# Four helices against a Nudix domain: a residue-by-residue study

The target is a Nudix hydrolase domain-containing protein from Rhodospirillaceae. Nudix enzymes typically hydrolyse nucleoside diphosphates linked to another chemical group.

Target sequence: MFEKNKALLQVAAIPFKYENDCLKILLLTTRKKRKWIVPKGWPVDGLSFNESAKKEAMEEAGVSGSISKAPIGDFIHNKTISRGQKTPCKVITYSLLVTDQLLDWDERKERSRRWCSISEAAERVSNQGLSKMLRIISDDPSILSRLTEK

The binder is a 77-residue minibinder.

Starting design: RTFWERINEEAERYLEAGKKLFLYPERQAENQSELMAMLRKLARKAGESEDEVNIAFSLVAYEGLLAAEEELAAANQ

Modelled complex:
């Protein structure tokens, strides 16, 4: 039985790169409350979930590259949908190996972006589930690249 | 009949559509488009907005994920 008060599903990308042999993860701020998150959004009609997450990363953070074929994890975000009602949303998360970064992108004036070490990223994000995922990745960084290869 | 009542009258059909998204990831884009088309057809009959279609898709996909996970767990026994 499908009901409006049940859980929702979104997709996210964790953008990463190697800079001088150092692994960095990209965070961005939310528009209103300026809280640190990763690119995320609804699945896009006609795109697979990983490609939807890649599209969000370009639109929100101005980065592109190679998205993982399978999820690297998920986290729960309580989303406000109508009249202040909050509904749990499962965010299926992919890794994005960044190969290109734009200086000017769609949401540049609405959001800040920041390249962080994994441990710094885990401290900065406000979502506890996302923080926990980032700490797991910090302990085993190969999670980020394991599924982006052929 | 409401949009949600129409969906639930064919609940098994929608659950299978949601489950396909996760059982056959290589066809996820095609299966997502098919599910969206099914939901839009009902939304047009019920006079519902695209916002409501997106919420319905997300709910069907979430339930499909749970069903797919249960099916895959059973296959590993």
């Amino acid at each position: 039985m499908f009901e409006k008060n049940k859980a929702l599903l979104q997709v996210a990308a964790i953008p990463f790169k190697y800079e001088n042999d150092c692994l960095k993860i990209l965070l961005l701020t939310t528009r209103k409350k300026r809280k640190w998150i990763v690119p995320k959004g609804w699945p896009v009609d006609g795109l697979s979930f990983n490609e939807s997450a890649k599209k969000e990363a370009m639109e929100e953070a101005g980065v592109s590259g190679s998205i993982s074929k399978a999820p690297i994890g998920d986290f729960i975000h309580n989303k406000t949908i109508s009249r202040g009602q909050k509904t749990p949303c499962k965010v299926i998360t992919y890794s994005l190996l960044v190969t290109d970064q734009l200086l000017d992108w769609d949401e540049r004036k609405e959001r800040s972006r920041r390249w962080c070490s994994i441990s710094e990223a885990a401290e900065r994000v406000s979502n506890q589930g996302l923080s926990k995922m980032l700490r797991i990745i910090s302990d085993d960084p190969s999670i980020l690249s394991r599924l982006t290869e052929k | 009949r409401t949009f949600w009542e129409r969906i639930n009258e064919e609940a098994e059909r929608y659950l299978e559509a949601g489950k396909k998204l996760f059982l056959y990831p290589e066809r996820q884009a095609e299966n997502q488009s098919e599910l969206m088309a099914m939901l839009r057809k009902l939304a047009r009959k019920a006079g519902e907005s695209e916002d409501e279609v997106n919420i319905a898709f997300s709910l069907v996909a979430y339930e499909g994920l749970l069903a797919a996970e249960e099916e895959l767990a059973a296959a590993n026994q």

Four binder helices supply the contacts. Helices 1 and 2 lie over the target's N-terminal loop, where W4, I7, N8, Y14 and L15 gather around target F2. Further along helix 2, F22 reaches target F49. Helix 3 follows the loop from target V44 to S48: R40 forms a salt bridge with D45, S33 hydrogen-bonds to the same residue, and Q28 covers S48 and F49.

Helix 4 runs through the middle. Its F57 sits on target P43 and F49, S58 on L8 and W42, L59 on K4, K6 and L8, and Y62 on A7 and K90. The site is therefore mixed, with exposed aromatic residues, several lysines, one prominent acid and stretches of accessible backbone.

The structures are computed models, and whether each change helps or hurts binding is likewise a computational prediction that no experiment has checked. Each variant below is built from the incumbent, the best design so far, and compared with it.

## L21->I

L21, on binder helix 2, lies at the margin of the interface and only grazes target F49. The mutation to isoleucine keeps the side chain nonpolar and moves its branch point closer to the backbone.

Once L21->I is introduced, the binder becomes, by prediction, a weaker binder, and the incumbent stays. I21 actually sits more firmly on F49, while F57 of the binder loses its contact with that same residue. The lost F57 contact may be part of the cost, since the two side chains share one aromatic partner.

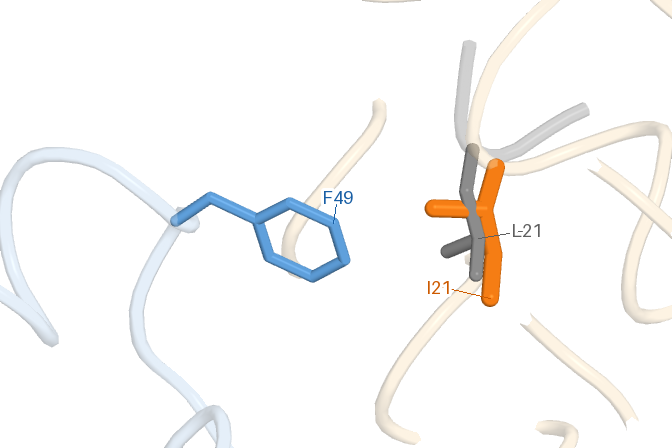
L21->I beside target F49, with the old side chain in gray, the new one in orange and the target in blue. Dashes in these pictures mark polar contacts in a single prediction; the description keeps to bonds found in a majority of the models.

## L59->Q

L59, on helix 4, lies against target K4, K6 and L8. Glutamine is of similar length but replaces a purely nonpolar side chain with one ending in a polar amide.

After L59->Q, the binder is predicted to hold on to the target more tightly than the incumbent does, so this variant becomes the new incumbent. Q59 touches F2, E3, K6 and L8 and hydrogen-bonds to the backbone of E3. Nearby, W4 gains contact with E3, and I55 with K4. A polar side chain probably suits this charged, backbone-exposing stretch better than leucine does.

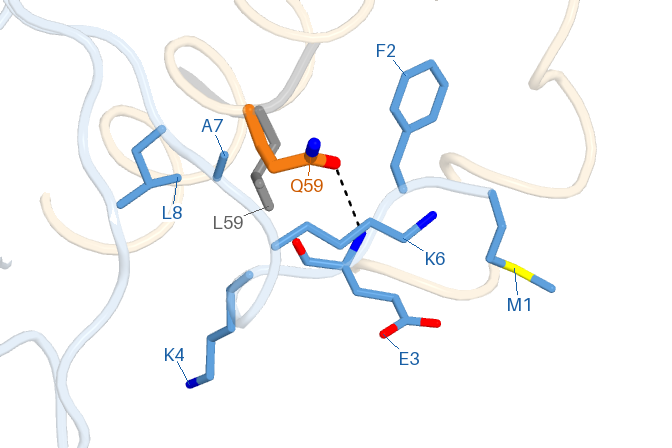
L59->Q among target residues E3, K4, K6 and L8.

## F22->M + S58->A

Two mutations arrive together. F22, on helix 2, packs against target L9 and F49. S58, on helix 4, touches L8 and W42, and its side chain hydrogen-bonds to the backbone of L9.

For the binder in complex with the target, the F22->M + S58->A variant is predicted to be an affinity-neutral change, and the incumbent stays. M22 keeps F49 but gives up L9. A58 keeps L8 and W42, and the binder's own backbone now hydrogen-bonds to L9. Both replacements can still fill nonpolar space, which may be why little changes, though the pair cannot be separated here.

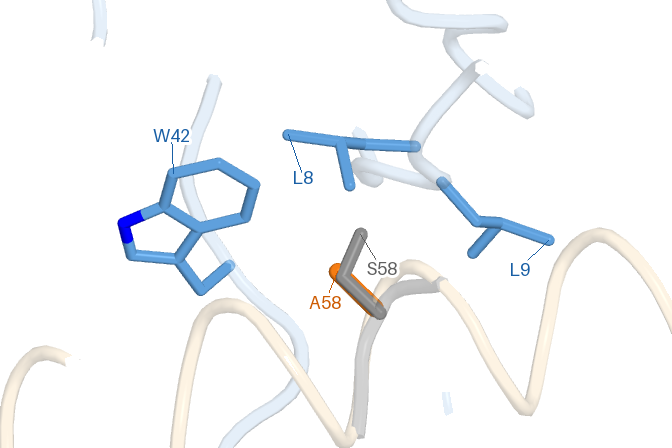
S58->A beside target L8, L9 and W42.

## Y62->K

Y62, on helix 4, rests on target A7, L8 and K90. Lysine swaps its aromatic ring for a flexible chain with a positive charge.

Here's the takeaway for Y62->K: binding is predicted to deteriorate, and the incumbent stays. K62 touches the same three residues, so the contact list alone does not account for the loss. The likely reason is charge, because a second lysine now sits close to target K90.

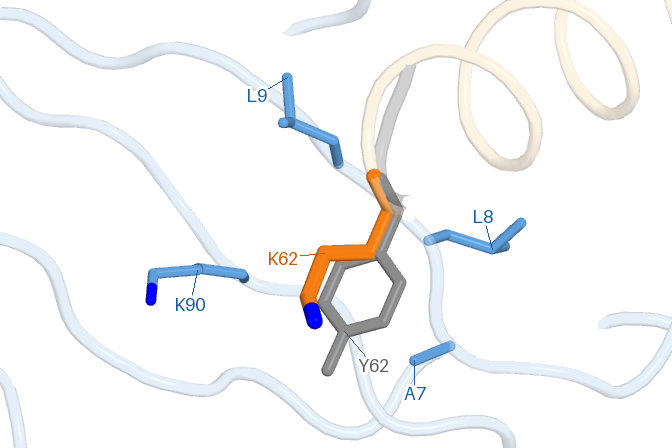
Y62->K beside target A7, L8 and K90.

## Y62->F

The same tyrosine, still touching A7, L8 and K90, is now mutated to phenylalanine. The ring remains and only the hydroxyl goes.

Once Y62->F is introduced, the binder is predicted to become neither a tighter nor a weaker binder, and the incumbent stays. F62 keeps all three contacts. The ring seems to do most of the work here, with the hydroxyl adding little.

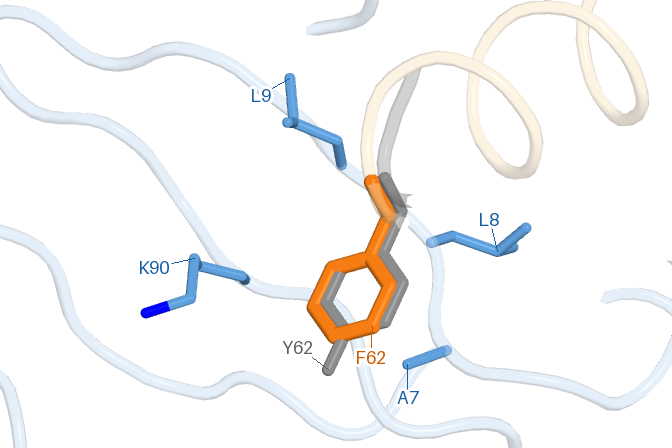
Y62->F beside target A7, L8 and K90.

## E52->G + S58->G

Both mutations are on helix 4. E52 forms a salt bridge with target K4. S58 packs on L8 and W42 and hydrogen-bonds through its side chain to the backbone of L9. Glycine removes both side chains.

After E52->G + S58->G, the binder is expected to hold on to the target more tightly than the incumbent does, and this variant becomes the new incumbent. G52 makes no steady contact. At G58, the binder's backbone hydrogen-bonds to L9. I55 shifts from K4 to W42, A11 gains F2, and L15 loses it. Removing bulk at position 58 may let the helix settle better against the target, but neither glycine can be credited alone.

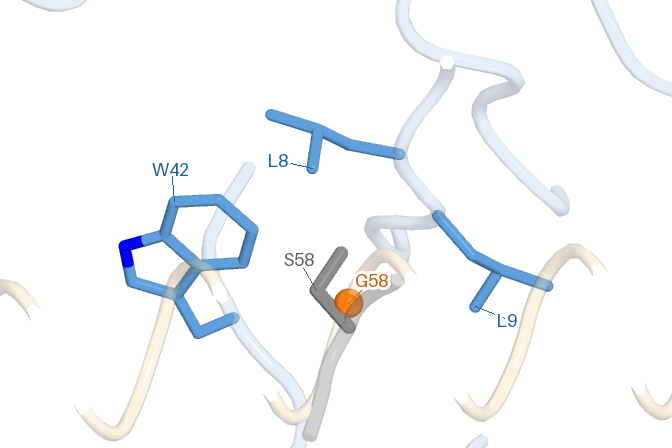
S58->G beside target L8, L9 and W42.

## Y62->R

Y62 still covers target A7, L8 and K90 in the new incumbent. Arginine is long and positively charged.

For the binder in complex with the target, the Y62->R variant is predicted to be an affinity-reducing change, and the incumbent stays. R62 touches A7, L8, L9 and K90, one residue more than tyrosine did, while I55 loses L8. Repulsion between R62 and K90 probably outweighs the extra contact, in keeping with the lysine result.

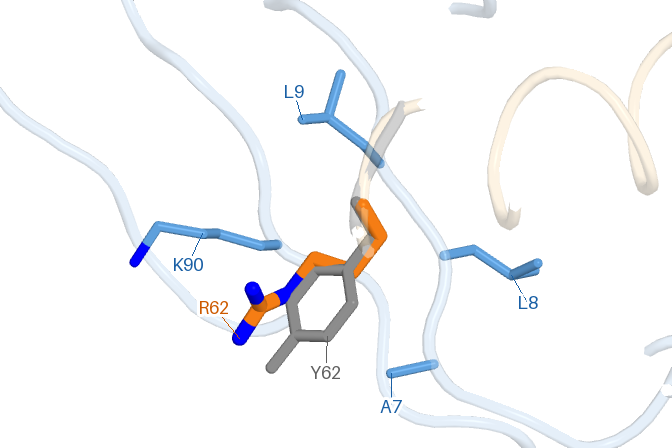
Y62->R beside target A7, L8, L9 and K90.

## Q59->E + Y62->F

Q59 touches target F2 and K6 and hydrogen-bonds to the backbone of E3. Y62 covers A7, L8 and K90. Here Q59 becomes glutamate, exchanging a neutral amide for a negative charge, while Y62 becomes phenylalanine.

Here's the takeaway for Q59->E + Y62->F: binding is predicted to deteriorate badly, and the incumbent stays. E59 moves to target N5 and loses its former partners, F62 keeps A7 and K90 but not L8, and I55 also loses L8. Since Y62->F alone was neutral in the earlier incumbent, suspicion falls on the glutamate, whose charge is unwelcome near target E3. That remains an inference, because the background has changed.

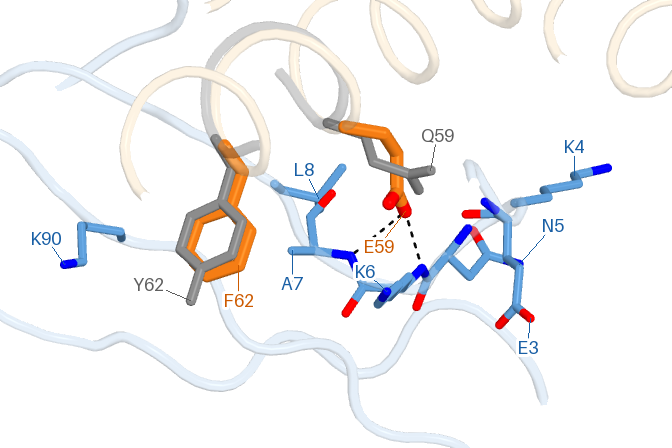
Q59->E and Y62->F among target residues E3, N5, K6, A7 and K90.

## L21->R

L21 again grazes target F49 from helix 2. This time the replacement is arginine, which is longer and charged.

Once L21->R is introduced, the binder is predicted to become a far weaker binder, and the incumbent stays. The model does not place this variant reliably, so its contacts cannot be described. A positive charge is probably a poor fit for a spot where leucine borders an aromatic ring.

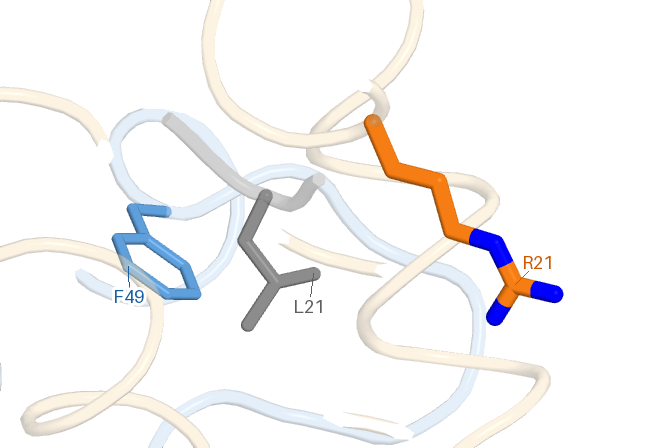
L21->R laid onto the earlier design's pose, near target F49.

## N54->D

N54, on helix 4, packs against target W42. Aspartate is almost the same size but carries a negative charge.

After N54->D, the binder is predicted to hold on to the target far more loosely than the incumbent does, and the incumbent stays. No dependable placement emerges for the complex. With size nearly unchanged, the added charge beside the tryptophan is the likeliest culprit.

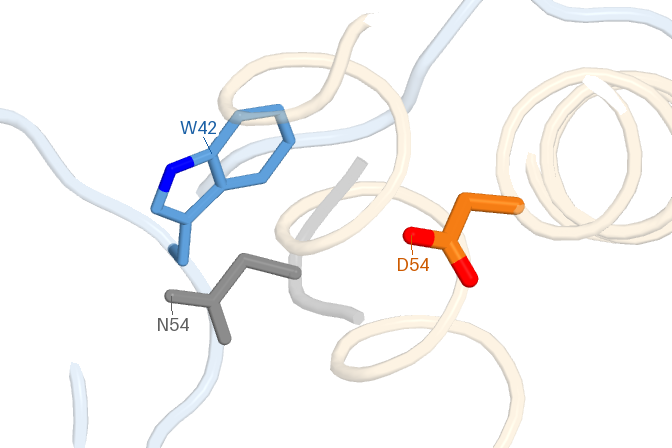
N54->D laid onto the earlier design's pose, near target W42.

## N54->H

The same asparagine, in contact with W42, is now mutated to histidine, which is bulkier and has a ring.

For the binder in complex with the target, the N54->H variant is predicted to be a strongly affinity-reducing change, and the incumbent stays. H54 still packs on W42, so the contacts do not explain the size of the loss.

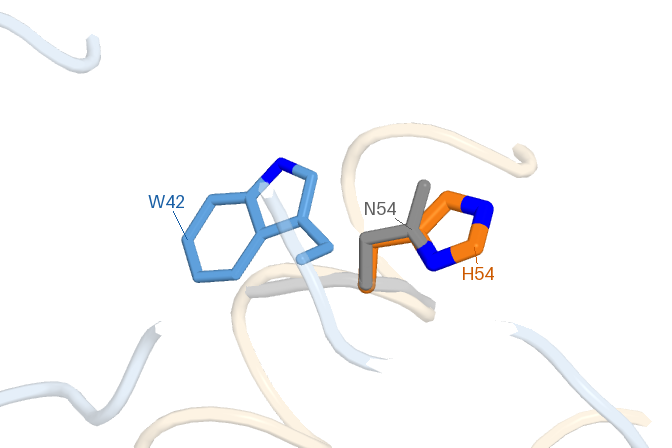
N54->H beside target W42.

## F22->G

F22 packs against target L9 and F49 from helix 2. Glycine takes away the entire side chain.

Here's the takeaway for F22->G: binding is predicted to deteriorate severely, and the incumbent stays. The modelled complex is too uncertain for its contacts to be read. Losing a large nonpolar group between two nonpolar target residues is a sufficient likely reason, and it fits the tolerance seen when methionine stood here alongside S58->A.

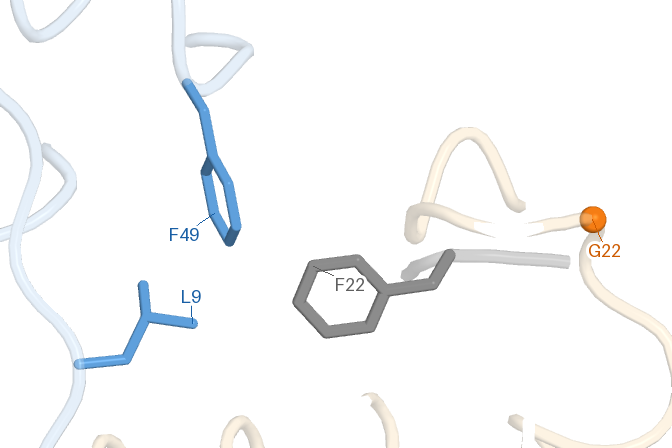
F22->G laid onto the earlier design's pose, near target L9 and F49.

## A61->W

A61 is a small residue on helix 4 that packs on target L9. Tryptophan is the largest side chain available.

Once A61->W is introduced, the binder is predicted to become a much weaker binder, and the incumbent stays. The variant has no trustworthy placement. Crowding is the probable cause, since alanine already sits against L9.

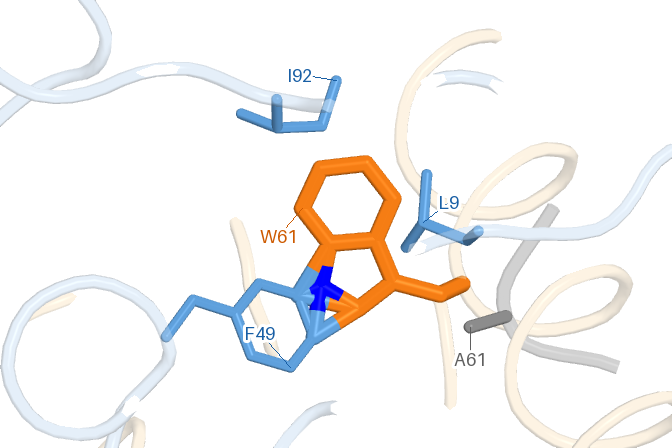
A61->W near target L9, F49 and I92.

## A37->S

A37, on helix 3, makes no steady contact with the target. Serine adds a single hydroxyl.

After A37->S, the binder is predicted to hold on to the target about as tightly as the incumbent does, and the incumbent stays. S37 makes no steady contact either, which fits a small change away from the target.

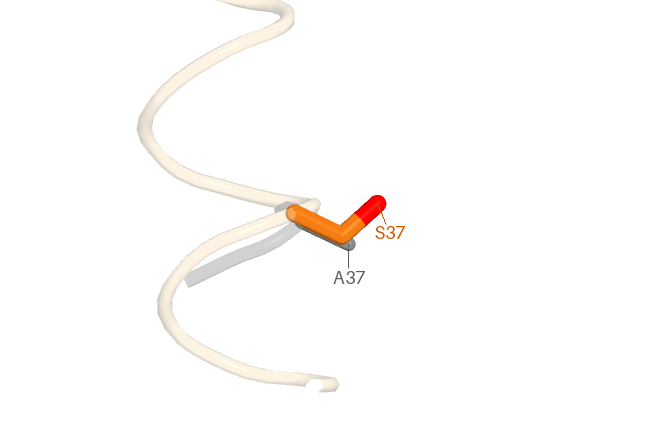
A37->S, with no target residue close enough to be drawn.

## Q28->V + G58->F

Q28, on helix 3, packs on target S48 and F49 and hydrogen-bonds to the backbone of F49. G58, on helix 4, offers only its backbone, hydrogen-bonded to L9. Valine removes the amide at 28, and phenylalanine puts a large ring at 58.

For the binder in complex with the target, the Q28->V + G58->F variant is predicted to be a severely affinity-reducing change, and the incumbent stays. V28 still touches S48 and F49 but loses the hydrogen bond. F58 gains L8, W42 and P43 and keeps the backbone bond to L9, while A29 loses L47. Added bulk at 58 and the missing polar contact at 28 are both plausible causes, and the pair does not separate them.

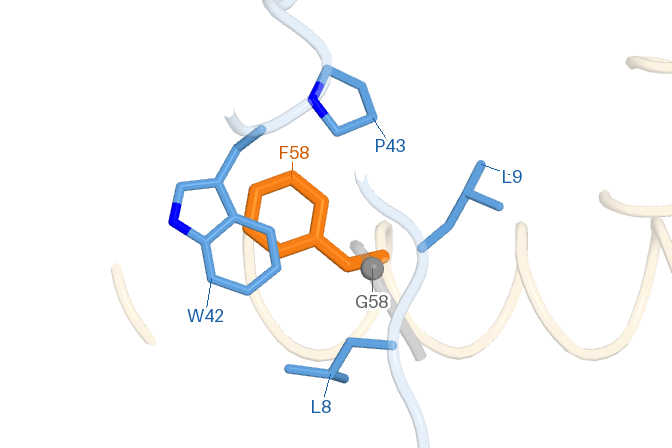
G58->F beside target L8, L9, W42 and P43.

## Y14->L

Y14, on helix 2, packs on target F2. Leucine is nonpolar but smaller, with no ring.

Here's the takeaway for Y14->L: binding is predicted to hold steady, and the incumbent stays. L14 only brushes F2. Other binder residues, including W4 and I7, also cover F2, which may cushion the loss.

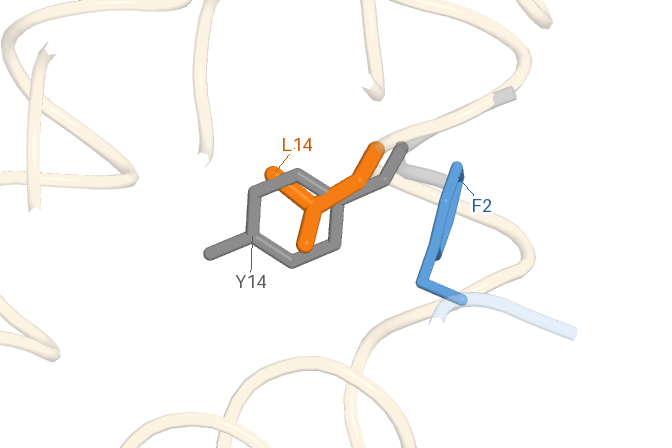
Y14->L beside target F2.

## I55->D

I55, on helix 4, packs on target L8, W42 and I81. Aspartate is smaller and negatively charged.

Once I55->D is introduced, the binder is predicted to become a weaker binder, and the incumbent stays. D55 makes only marginal contact with L8 and W42. A charged group is a likely mismatch for this nonpolar patch.

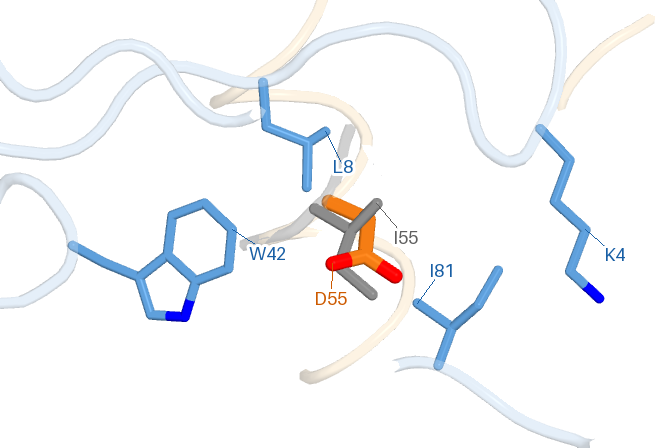
I55->D near target K4, L8, W42 and I81.

## Q32->T

Q32, on helix 3, packs on target D45 and hydrogen-bonds to the backbone of V44 and G46. Threonine is shorter and branched, with a hydroxyl in place of the amide.

After Q32->T, the binder is predicted to hold on to the target more tightly than the incumbent does, and this variant becomes the new incumbent. T32 lies only lightly against V44, D45, G46, L47 and F49, with neither hydrogen bond retained. The contacts do not explain the gain.

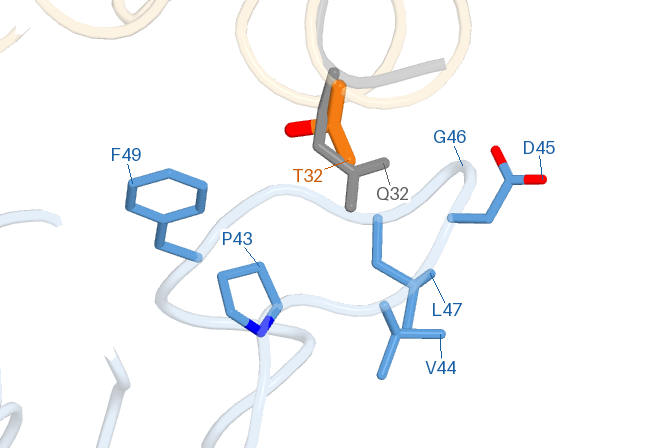
Q32->T beside the target loop from P43 to L47, and F49.

## F57->H

F57, on helix 4, packs on target P43 and F49. Histidine keeps a ring but is smaller and more polar.

For the binder in complex with the target, the F57->H variant is predicted to be a drastically affinity-reducing change, and the incumbent stays. Its placement is too uncertain for contacts to be listed. The added polarity probably suits this nonpolar pocket poorly.

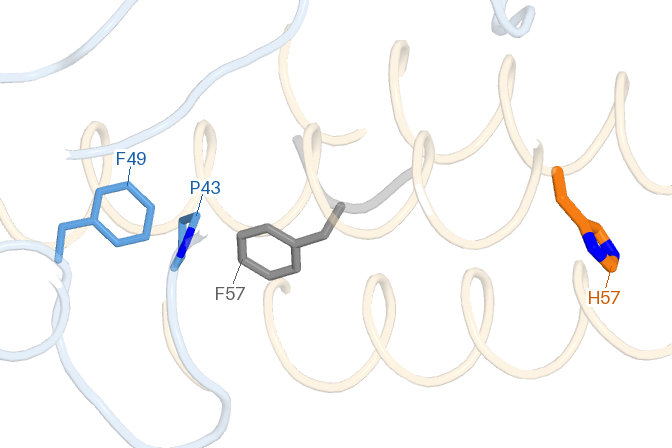
F57->H laid onto the earlier design's pose, near target P43 and F49.

## The resulting design

The best design overall is the Q32->T variant, which also carries L59->Q, E52->G and S58->G. It is predicted to bind far more tightly than the starting design.

Final design: RTFWERINEEAERYLEAGKKLFLYPERQAENTSELMAMLRKLARKAGESEDGVNIAFGQVAYEGLLAAEEELAAANQ

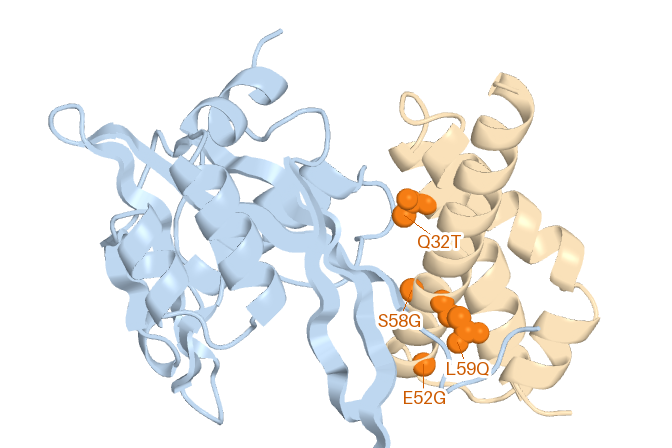
The whole final complex, with the target in pale blue, the binder in pale orange and the side chains that differ from the start as orange spheres.

## What this target wants from a binder

The predictions favor a nonpolar core around target L9, P43, W42 and F49. F57 should stay phenylalanine rather than histidine. Position 22 needs a sizeable nonpolar side chain: glycine fails badly, while methionine looks tolerable, though it was seen only together with S58->A. I55 should stay nonpolar, and L21 is favored over both isoleucine and arginine. N54 is sensitive beside W42, where neither aspartate nor histidine is accepted.

Where helix 4 comes close to the target, small residues are favored. A61 should not become tryptophan. At position 58, glycine belongs to an improved pair, alanine to a neutral one and phenylalanine to a much poorer one, so smallness looks right there without being proven.

Charge needs care. Next to target K90, position 62 wants an aromatic ring, with or without a hydroxyl, and not lysine or arginine. Near target E3, position 59 favors neutral, polar glutamine over leucine, and probably over glutamate. The salt bridge from E52 to K4 appears dispensable, since the design improves without it, although S58 changed at the same time.

On helix 3, threonine is favored over glutamine at position 32 for reasons the contacts leave open. Q28 is best kept until its loss is tested alone. S33 and R40 engage target D45 in both the first and last designs, but neither was varied, so their importance is assumed rather than tested. Position 14 accepts leucine as well as tyrosine, and position 37, away from the target, accepts serine, which leaves both open to changes made for other reasons.